Antibody Edits Against a Mesorhizobium KTSC Domain

The surface this antibody Fv covers is an arginine-rich loop, the strand that follows it and a neighbouring aromatic patch on a KTSC domain-containing protein from Mesorhizobium sp. All structures and binding outcomes here are computed, not measured.

Target sequence: MPSTSVRKTASDPERKVLSVWFVASGKRYEFEEVPPETFAAFTAAFAKGRFFNEHIRNRFRYRQVAAGNDAG

Starting antibody: VH: EVQLVESGGGLVQPGGSLRLSCAASGFTISDGSMHWVRQAPGKGLEWVARINPYTGITRYADSVKGRFTISADTSKNTAYLQMNSLRAEDTAVYYCARNAPDEDELIGGPYYWGQGTLVTVSS VL: DIQMTQSPSSLSASVGDRVTITCRASQDITKGGSKSLAWYQQKPGKAPKLLIYWIDNLASGVPSRFSGSGSGTDFTLTISSLQPEDFATYYCQQVYSYQETFGQGTKVEIK

A model of the two together, with the target as the first chain:
């Protein structure tokens, strides 16, 4: 996934979840069991998309989340 | 080409132990979760265990918790299932499996499967 | 632990028939918008093959006659026009909880 395809992120360190919204696919994913040091590094990263590809992708369990839930 | 090859199955008496191996090639096991899934003869699939080799986090089915241990040796690109205190109901073909890395789709389930190794627990 | 119950346990159908298999979870597995449900095909003597992931996404190489749908506790796999090569047993799997349980399976036989 190219570094420019990440539209938005949201961190929830208490639940150990990182949410990612992708521009190209329009899909949202939740990455799970993410340790606190990874959230800190991601927040500090200049190139979020590059960080995602190097340190998040293929490292953590994830789930796709339906976009329609936010409409309710 | 991605391959998963299970080994270590065989005949074992109740109460015994056995260690299964899942040798991976065509990918690095730290790049995704590894699973064990078993199937008793003539029965359905039963998820057994998962490990994330990158974080070391493990999860188990209630039916094997405390008796089975999943582990990974990233230097050998191999996952393992240590099975202790074996019972007749543990008799099954044991598959290892993993999710596919797919940069554009993020596939949501085990995609690559081995061909399985038979474990028979019998007196 | 989340129990997954498939219906029917087996069915027999003719080539060209529309086939629907259901999977019911013991609790809502779509909370928070989660789509954590997959379908597998297994032929005798072979490992399972992933068909559908995230409820309704076809895995690579899976024919378009296969589709998935559902929400809450109720999910379906549909084969729109059954083919001879679709003779197999089908399983659902929830990946919502950390114990990623399978349904008991549905055997599809071609008449």
């Amino acid at each position: 996934m190219p570094s420019t395809s990440v539209r938005k992120t949201a961190s929830d360190p208490e639940r150990k979840v990182l949410s990612v919204w992708f521009v190209a696919s329009g899909k949202r994913y939740e990455f799970e069991e993410v340790p606190p040091e990874t959230f800190a590094a991601f927040t500090a990263a200049f190139a979020k998309g590059r960080f995602f590809n190097e340190h998040i992708r293929n490292r953590f369990r994830y789930r796709q989340v339906a976009a329609g839930n936010d409409a309710g | 080409e991605v391959q998963l090859v299970e080994s270590g199955g065989g005949l074992v008496q109740p109460g015994g132990s056995l260690r299964l191996s899942c040798a991976a090639s065509g990918f690095t096991i730290s790049d995704g979760s590894m699973h064990w899934v078993r199937q008793a003869p003539g029965k359905g699939l039963e998820w057994v265990a998962r490990i994330n080799p990158y974080t070391g986090i493990t999860r188990y089915a209630d039916s094997v918790k405390g008796r089975f241990t999943i582990s990974a040796d990233t230097s050998k690109n191999t996952a393992y299932l240590q099975m202790n205190s074996l019972r007749a109901e543990d008799t099954a073909v044991y598959y290892c499996a993993r999710n596919a890395p797919d940069e554009d789709e993020l596939i949501g389930g085990p995609y690559y499967w081995g061909q399985g190794t038979l474990v028979t627990v019998s007196s | 632990d989340i129990q997954m119950t498939q219906s029917p346990s087996s069915l027999s159908a003719s080539v060209g028939d529309r086939v629907t298999i259901t999977c019911r979870a013991s609790q809502d597995i779509t909370k928070g918008g989660s789509k954590s449900l997959a379908w597998y095909q297994q032929k005798p003597g072979k490992a399972p093959k992933l068909l559908i992931y995230w409820i309704d996404n076809l895995a690579s190489g899976v024919p378009s006659r296969f589709s998935g749908s559902g929400s809450g506790t109720d999910f379906t796999l549909t084969i729109s026009s059954l083919q001879p090569e679709d003779f197999a047993t089908y399983y659902c799997q929830q990946v919502y909880s950390y114990q990623e349980t399978f349904g008991q399976g549905t055997k599809v036989e071609i008449k």

Residues are numbered sequentially along each chain, not by an antibody scheme. Those marked heavy or light belong to the antibody, and the starting design is the first lead.

1. Is predicted binding better after heavy Asp104 to Leu, light Gly33 to Ser and light Tyr98 to Phe? No, it is far worse. Light Gly33 in CDR-L1 makes a backbone hydrogen bond with target Ala66, light Tyr98 rests against target Glu33 and Arg61, and heavy Asp104 grazes target Met1. The mutant has no reliable pose. Serine may strain a backbone suited to glycine, but that edit is not tested alone.

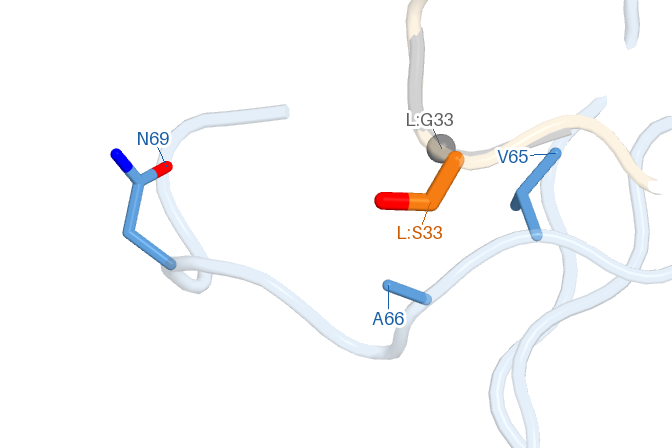
Light Gly33 to Ser near target Val65, Ala66 and Asn69, with the old side chain gray, the new one orange and target residues blue. Dashes in these pictures mark polar contacts in a single prediction; the discussion ignores those that don't recur across predictions.

2. Are light Gly33 to Phe, Tyr96 to Phe and Glu100 to Arg deleterious to binding? Yes, severely so in the prediction. Light Gly33 and Tyr96 bond through their backbones to target Ala66 and Arg63, while light Glu100 in CDR-L3 forms a salt bridge with target Arg61. No dependable complex emerges, though swapping that acid for arginine plausibly turns attraction into repulsion.

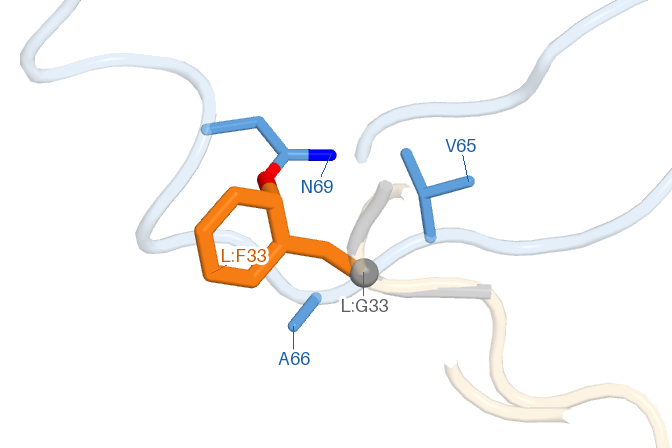
Light Gly33 to Phe beside target Val65, Ala66 and Asn69.

3. Does the mutant with heavy Ser30 to Arg, Arg59 to Tyr and Leu106 to Arg represent an improvement? No, it is a large predicted regression. Heavy Leu106 in CDR-H3 nestles against target Phe22, Tyr29 and Tyr62, heavy Arg59 pairs with target Glu33, and heavy Ser30 skims the basic loop. The new pose is uncertain, but charge in the aromatic patch and a missing salt bridge could both be costly.

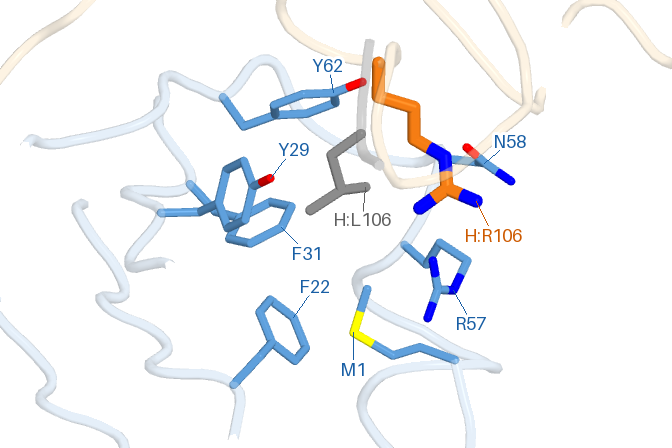
Heavy Leu106 to Arg, overlaid on the earlier design's pose, among target Phe22, Tyr29, Phe31 and Tyr62.

4. Would heavy Pro101 to Val with light Lys35 to Gln be a gain or a loss? A predicted loss. Heavy Pro101 hardly reaches target Asn58, whereas light Lys35 hydrogen-bonds to target Gln64 and lies against it and Ala66. Glutamine is shorter and uncharged, and valine frees the CDR-H3 backbone. Without a trustworthy pose, either could be responsible.

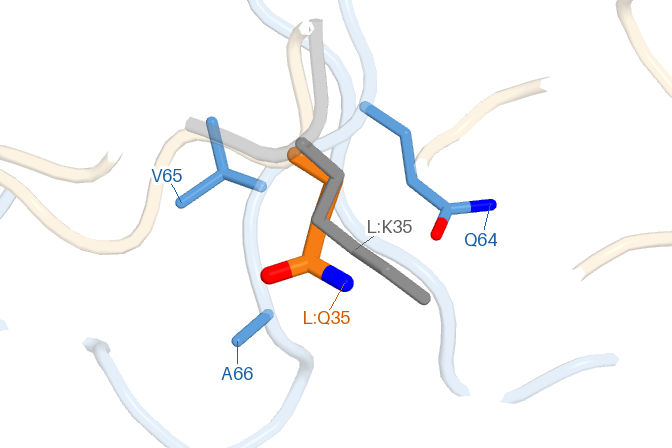
Light Lys35 to Gln next to target Gln64, Val65 and Ala66.

5. Do heavy Glu103 to Asp and Leu106 to Ile hurt binding? Yes, they are predicted to. Heavy Glu103 offers a backbone hydrogen bond to target Arg57, and heavy Leu106 fills the aromatic patch. Both edits are conservative, yet the mutant cannot be placed with confidence. Isoleucine branches closer to the backbone and may fit the rings less well.

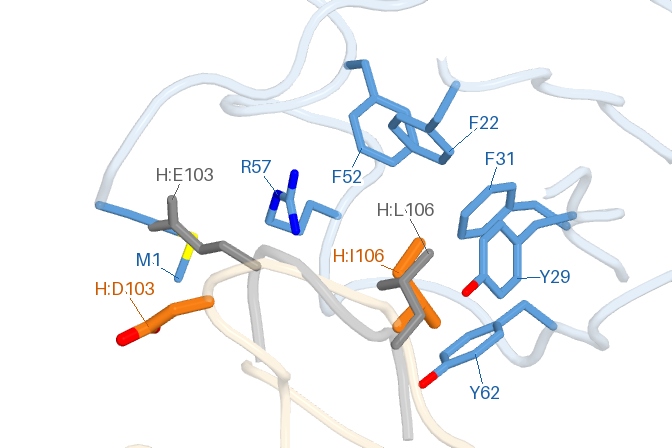
Heavy Leu106 to Ile and Glu103 to Asp, with target Phe22, Tyr29, Arg57 and Tyr62.

6. Were the antibody to carry heavy Glu103 to Tyr and light Tyr96 to Pro, how would it fare? Likely far worse than the current lead. The original residues make backbone hydrogen bonds to target Arg57 and Arg63, respectively, and the mutant's contacts are unresolved. Proline lacks an amide hydrogen and could distort CDR-L3, while tyrosine removes an acid near the basic loop.

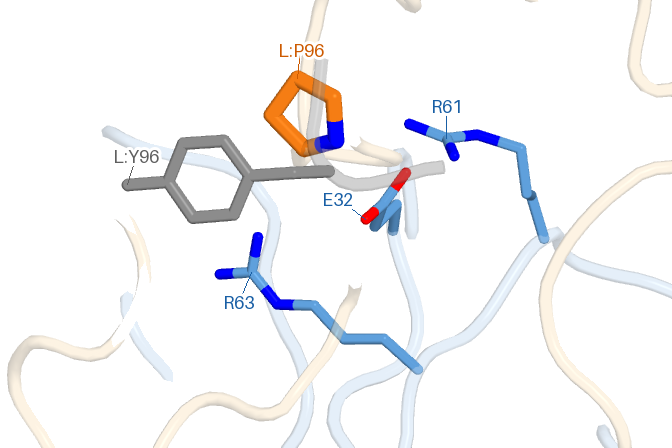
Light Tyr96 to Pro near target Glu32, Arg61 and Arg63.

7. Is predicted binding better after heavy Thr55 to Ser, Ile57 to Arg and Glu105 to Asp? Not better; it is about the same, so the lead stays. Heavy Arg57 keeps isoleucine's packing on target Glu33 and adds a salt bridge. Heavy Asp105 pairs with target Lys27, where glutamate only brushed target Tyr29. However, heavy Ser55 loses threonine's contact with target Phe60, and some light-chain packing disappears. Gains and losses may cancel.

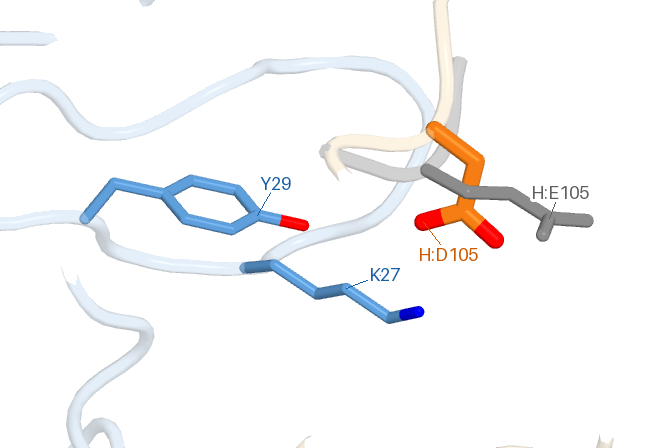
Heavy Glu105 to Asp beside target Lys27 and Tyr29.

8. Are heavy Glu103 to Lys and light Gly32 to Phe deleterious? Yes, the predicted damage is large. The old backbones bond to target Arg57 and Asn69, respectively, and no credible pose is found for the mutant. Lysine brings positive charge toward an arginine, and phenylalanine may crowd CDR-L1.

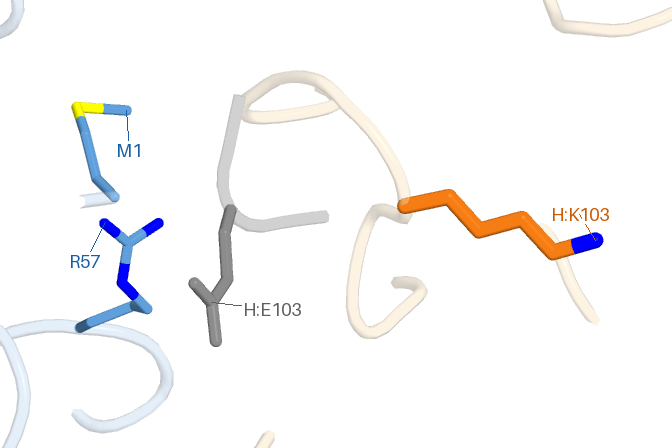
Heavy Glu103 to Lys, overlaid on the earlier design's pose, near target Met1 and Arg57.

9. Does the mutant with light Gly32 to Val and Ser97 to Asn improve on the current lead? No, the model shows a steep regression. Light Gly32 bonds to target Asn69 and light Ser97 to target Arg61, both through the backbone. Their replacements yield no settled arrangement. These close approaches may leave little room for larger side chains.

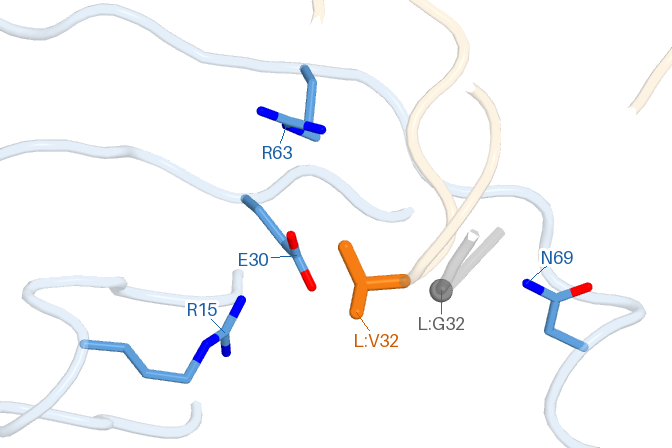
Light Gly32 to Val, overlaid on the earlier design's pose, with target Arg15, Glu30, Arg63 and Asn69.

10. Would heavy Arg59 to Lys, heavy Glu103 to Val and light Lys35 to Ser be a gain or a loss? A large predicted loss. The originals engage target Glu33, Arg57 and Gln64, respectively, and the mutant's placement is doubtful. Lysine preserves charge, but valine removes an acid and serine is probably too short to lie along target Gln64.

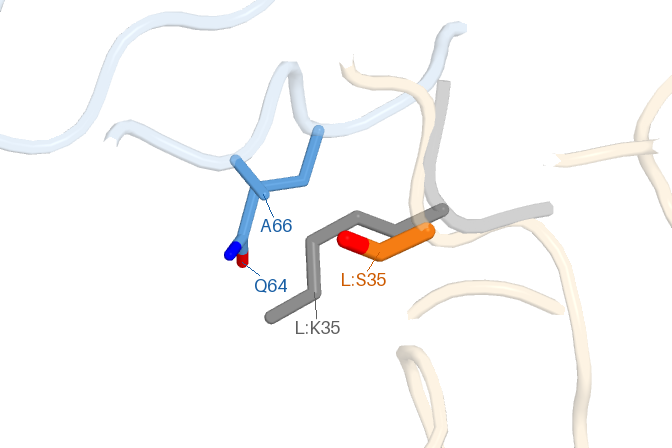
Light Lys35 to Ser beside target Gln64 and Ala66.

11. Do heavy Asn52 to His and light Lys35 to Arg hurt binding? No, they are predicted to help, and this mutant becomes the current lead. Heavy Asn52 in CDR-H2 bonded to the backbone of target Arg59. Histidine bonds along the backbone of target Asn58, Arg59 and Phe60 and packs against the latter two. Light Arg35 retains the hold on target Gln64 but gives up packing on target Ala66, and heavy Asp31 loses its salt bridge to target Arg59. The polar ring's broader grip is a plausible explanation, although the edits are not separated.

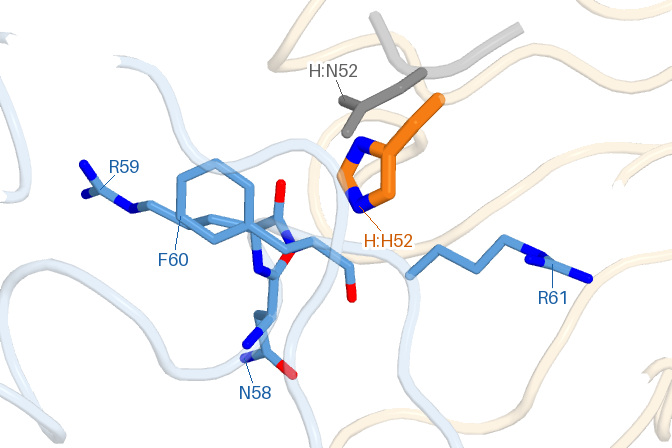
Heavy Asn52 to His against target Asn58, Arg59, Phe60 and Arg61.

12. Were the antibody to carry heavy Ser33 to Phe and Ile57 to Arg, how would it fare? Likely far worse than the current lead. Heavy Ser33 had no stable contact, while phenylalanine presses on target Phe60 and Arg61. Heavy Arg57 adds a salt bridge and a hydrogen bond to its packing on target Glu33. Meanwhile heavy Arg50 loses both its salt bridge to target Glu33 and its packing on target Arg61, so the newcomers may be displacing a more useful partner.

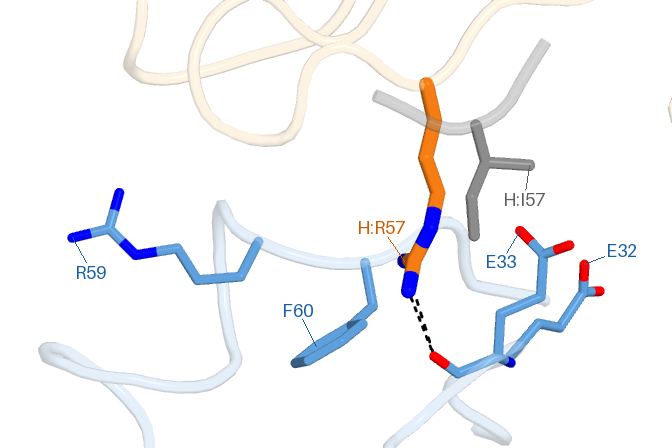
Heavy Ile57 to Arg with target Glu32, Glu33, Arg59 and Phe60.

13. Is predicted binding better after heavy Ile57 to Arg, Pro101 to Ser and Glu103 to Asp? No, it is much worse. In the current lead, heavy Ile57 leans on target Glu33, while heavy Pro101 and Glu103 only skirt target Asn58 and Arg57, respectively. The mutant lacks a convincing pose, so contacts cannot explain the drop.

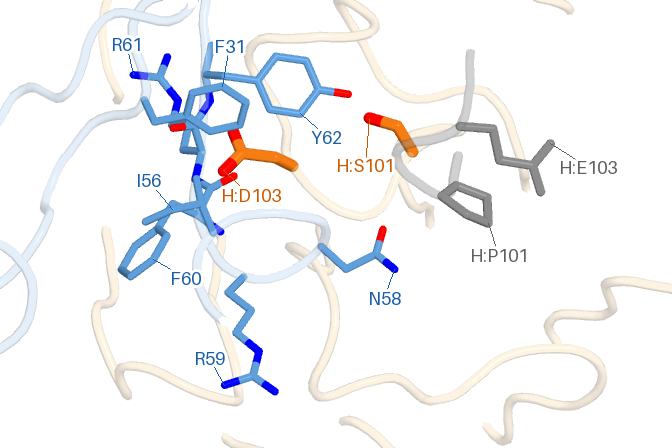
Heavy Glu103 to Asp and Pro101 to Ser, overlaid on the earlier design's pose, near target Asn58, Arg59, Phe60 and Tyr62.

14. Are heavy Pro101 to Ser, heavy Glu103 to Asp and light Val95 to Thr deleterious? No, they are predicted to be advantageous, and all three pass into the new lead. Heavy Ser101 and Asp103 turn glancing contacts into backbone hydrogen bonds with target Asn58 and Arg57. Light Thr95 keeps valine's backbone bond to target Arg61. Heavy Asp31 regains its salt bridge, though heavy His52 and Tyr54 shed some hydrogen bonds. CDR-H3 seems to settle closer, but the same heavy pair appears in mutant 13, so its value evidently depends on including light Thr95, keeping heavy Ile57, or both.

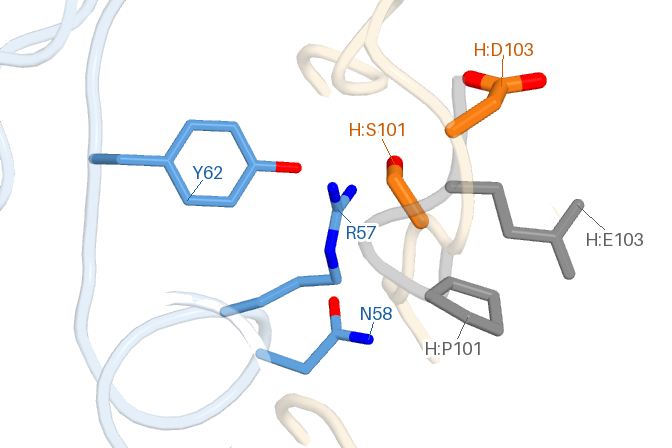
Heavy Pro101 to Ser and Glu103 to Asp beside target Arg57, Asn58 and Tyr62.

15. Does the mutant with heavy Asp102 to Trp, heavy Glu105 to Ile and light Ser97 to Trp represent an improvement? No, it is a major predicted regression. The two acids lie loosely near target Arg57 and Lys27, respectively, and light Ser97 bonds to target Arg61. No firm pose results. Lost charge complementarity and the bulk of tryptophan are both reasonable suspects.

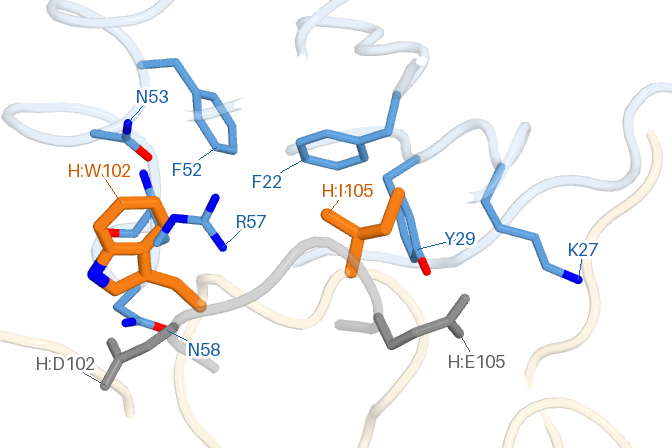
Heavy Asp102 to Trp and Glu105 to Ile, overlaid on the earlier design's pose, near target Lys27, Tyr29, Arg57 and Asn58.

16. Would heavy His52 to Ile with Ile57 to Arg be a gain or a loss? A large predicted loss. Heavy Ile52 still packs on target Arg59, Phe60 and Arg61 but cannot reproduce histidine's hydrogen bonds to their backbone. Heavy Arg57 again adds a salt bridge with target Glu33, while heavy Asp31 and Gly32 lose some of their hold on target Asn58. Since heavy Arg57 is tolerated in mutant 7, losing histidine is a likely contributor, though not an isolated one.

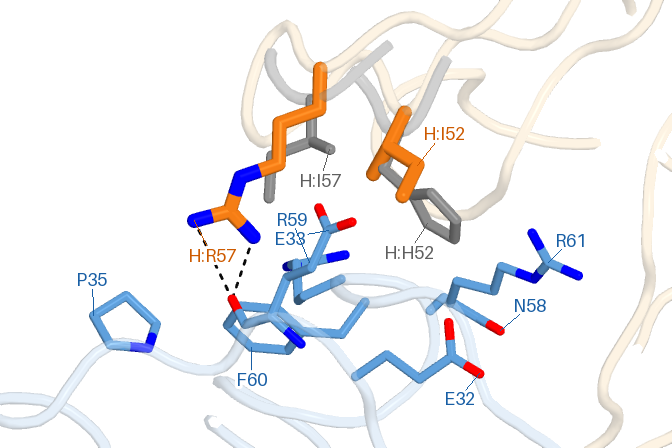
Heavy His52 to Ile and Ile57 to Arg, with target Glu33, Asn58, Arg59, Phe60 and Arg61.

The best design overall is mutant 14, predicted to bind far better than the start, with a confidently modelled interface. It carries heavy His52, Ser101 and Asp103, and light Arg35 and Thr95.

Final antibody: VH: EVQLVESGGGLVQPGGSLRLSCAASGFTISDGSMHWVRQAPGKGLEWVARIHPYTGITRYADSVKGRFTISADTSKNTAYLQMNSLRAEDTAVYYCARNASDDDELIGGPYYWGQGTLVTVSS VL: DIQMTQSPSSLSASVGDRVTITCRASQDITKGGSRSLAWYQQKPGKAPKLLIYWIDNLASGVPSRFSGSGSGTDFTLTISSLQPEDFATYYCQQTYSYQETFGQGTKVEIK

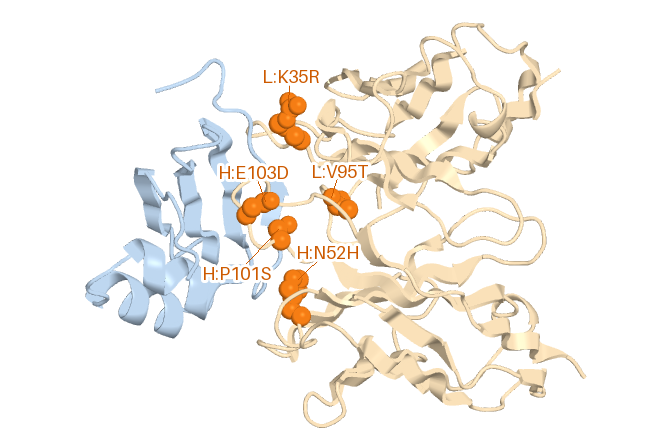
The final complex, with the target pale blue, the antibody pale orange and side chains that differ from the start as orange spheres.

What does this target want from a binder? The predictions favor hydrogen bonding along its Arg57 to Ala66 stretch, with a polar ring at heavy 52, serine and aspartate at heavy 101 and 103 alongside light Thr95, and a long basic side chain at light 35. They favor leucine at heavy 106 for the aromatic patch, with light Trp54 packed alongside. Charges are matched: heavy Asp31, heavy Asp104 and light Glu100 meet target Arg59, Arg57 and Arg61, while heavy Arg50 and Arg59 meet target Glu33.

Because the edits come in groups, the cautions are inferences. The predictions favor keeping light Gly32 and Gly33, avoiding bulk at heavy 33 and light 97, and retaining the acids that face the basic loop. An extra salt bridge is not enough in itself, as no mutant with arginine at heavy 57 is predicted to improve on its lead.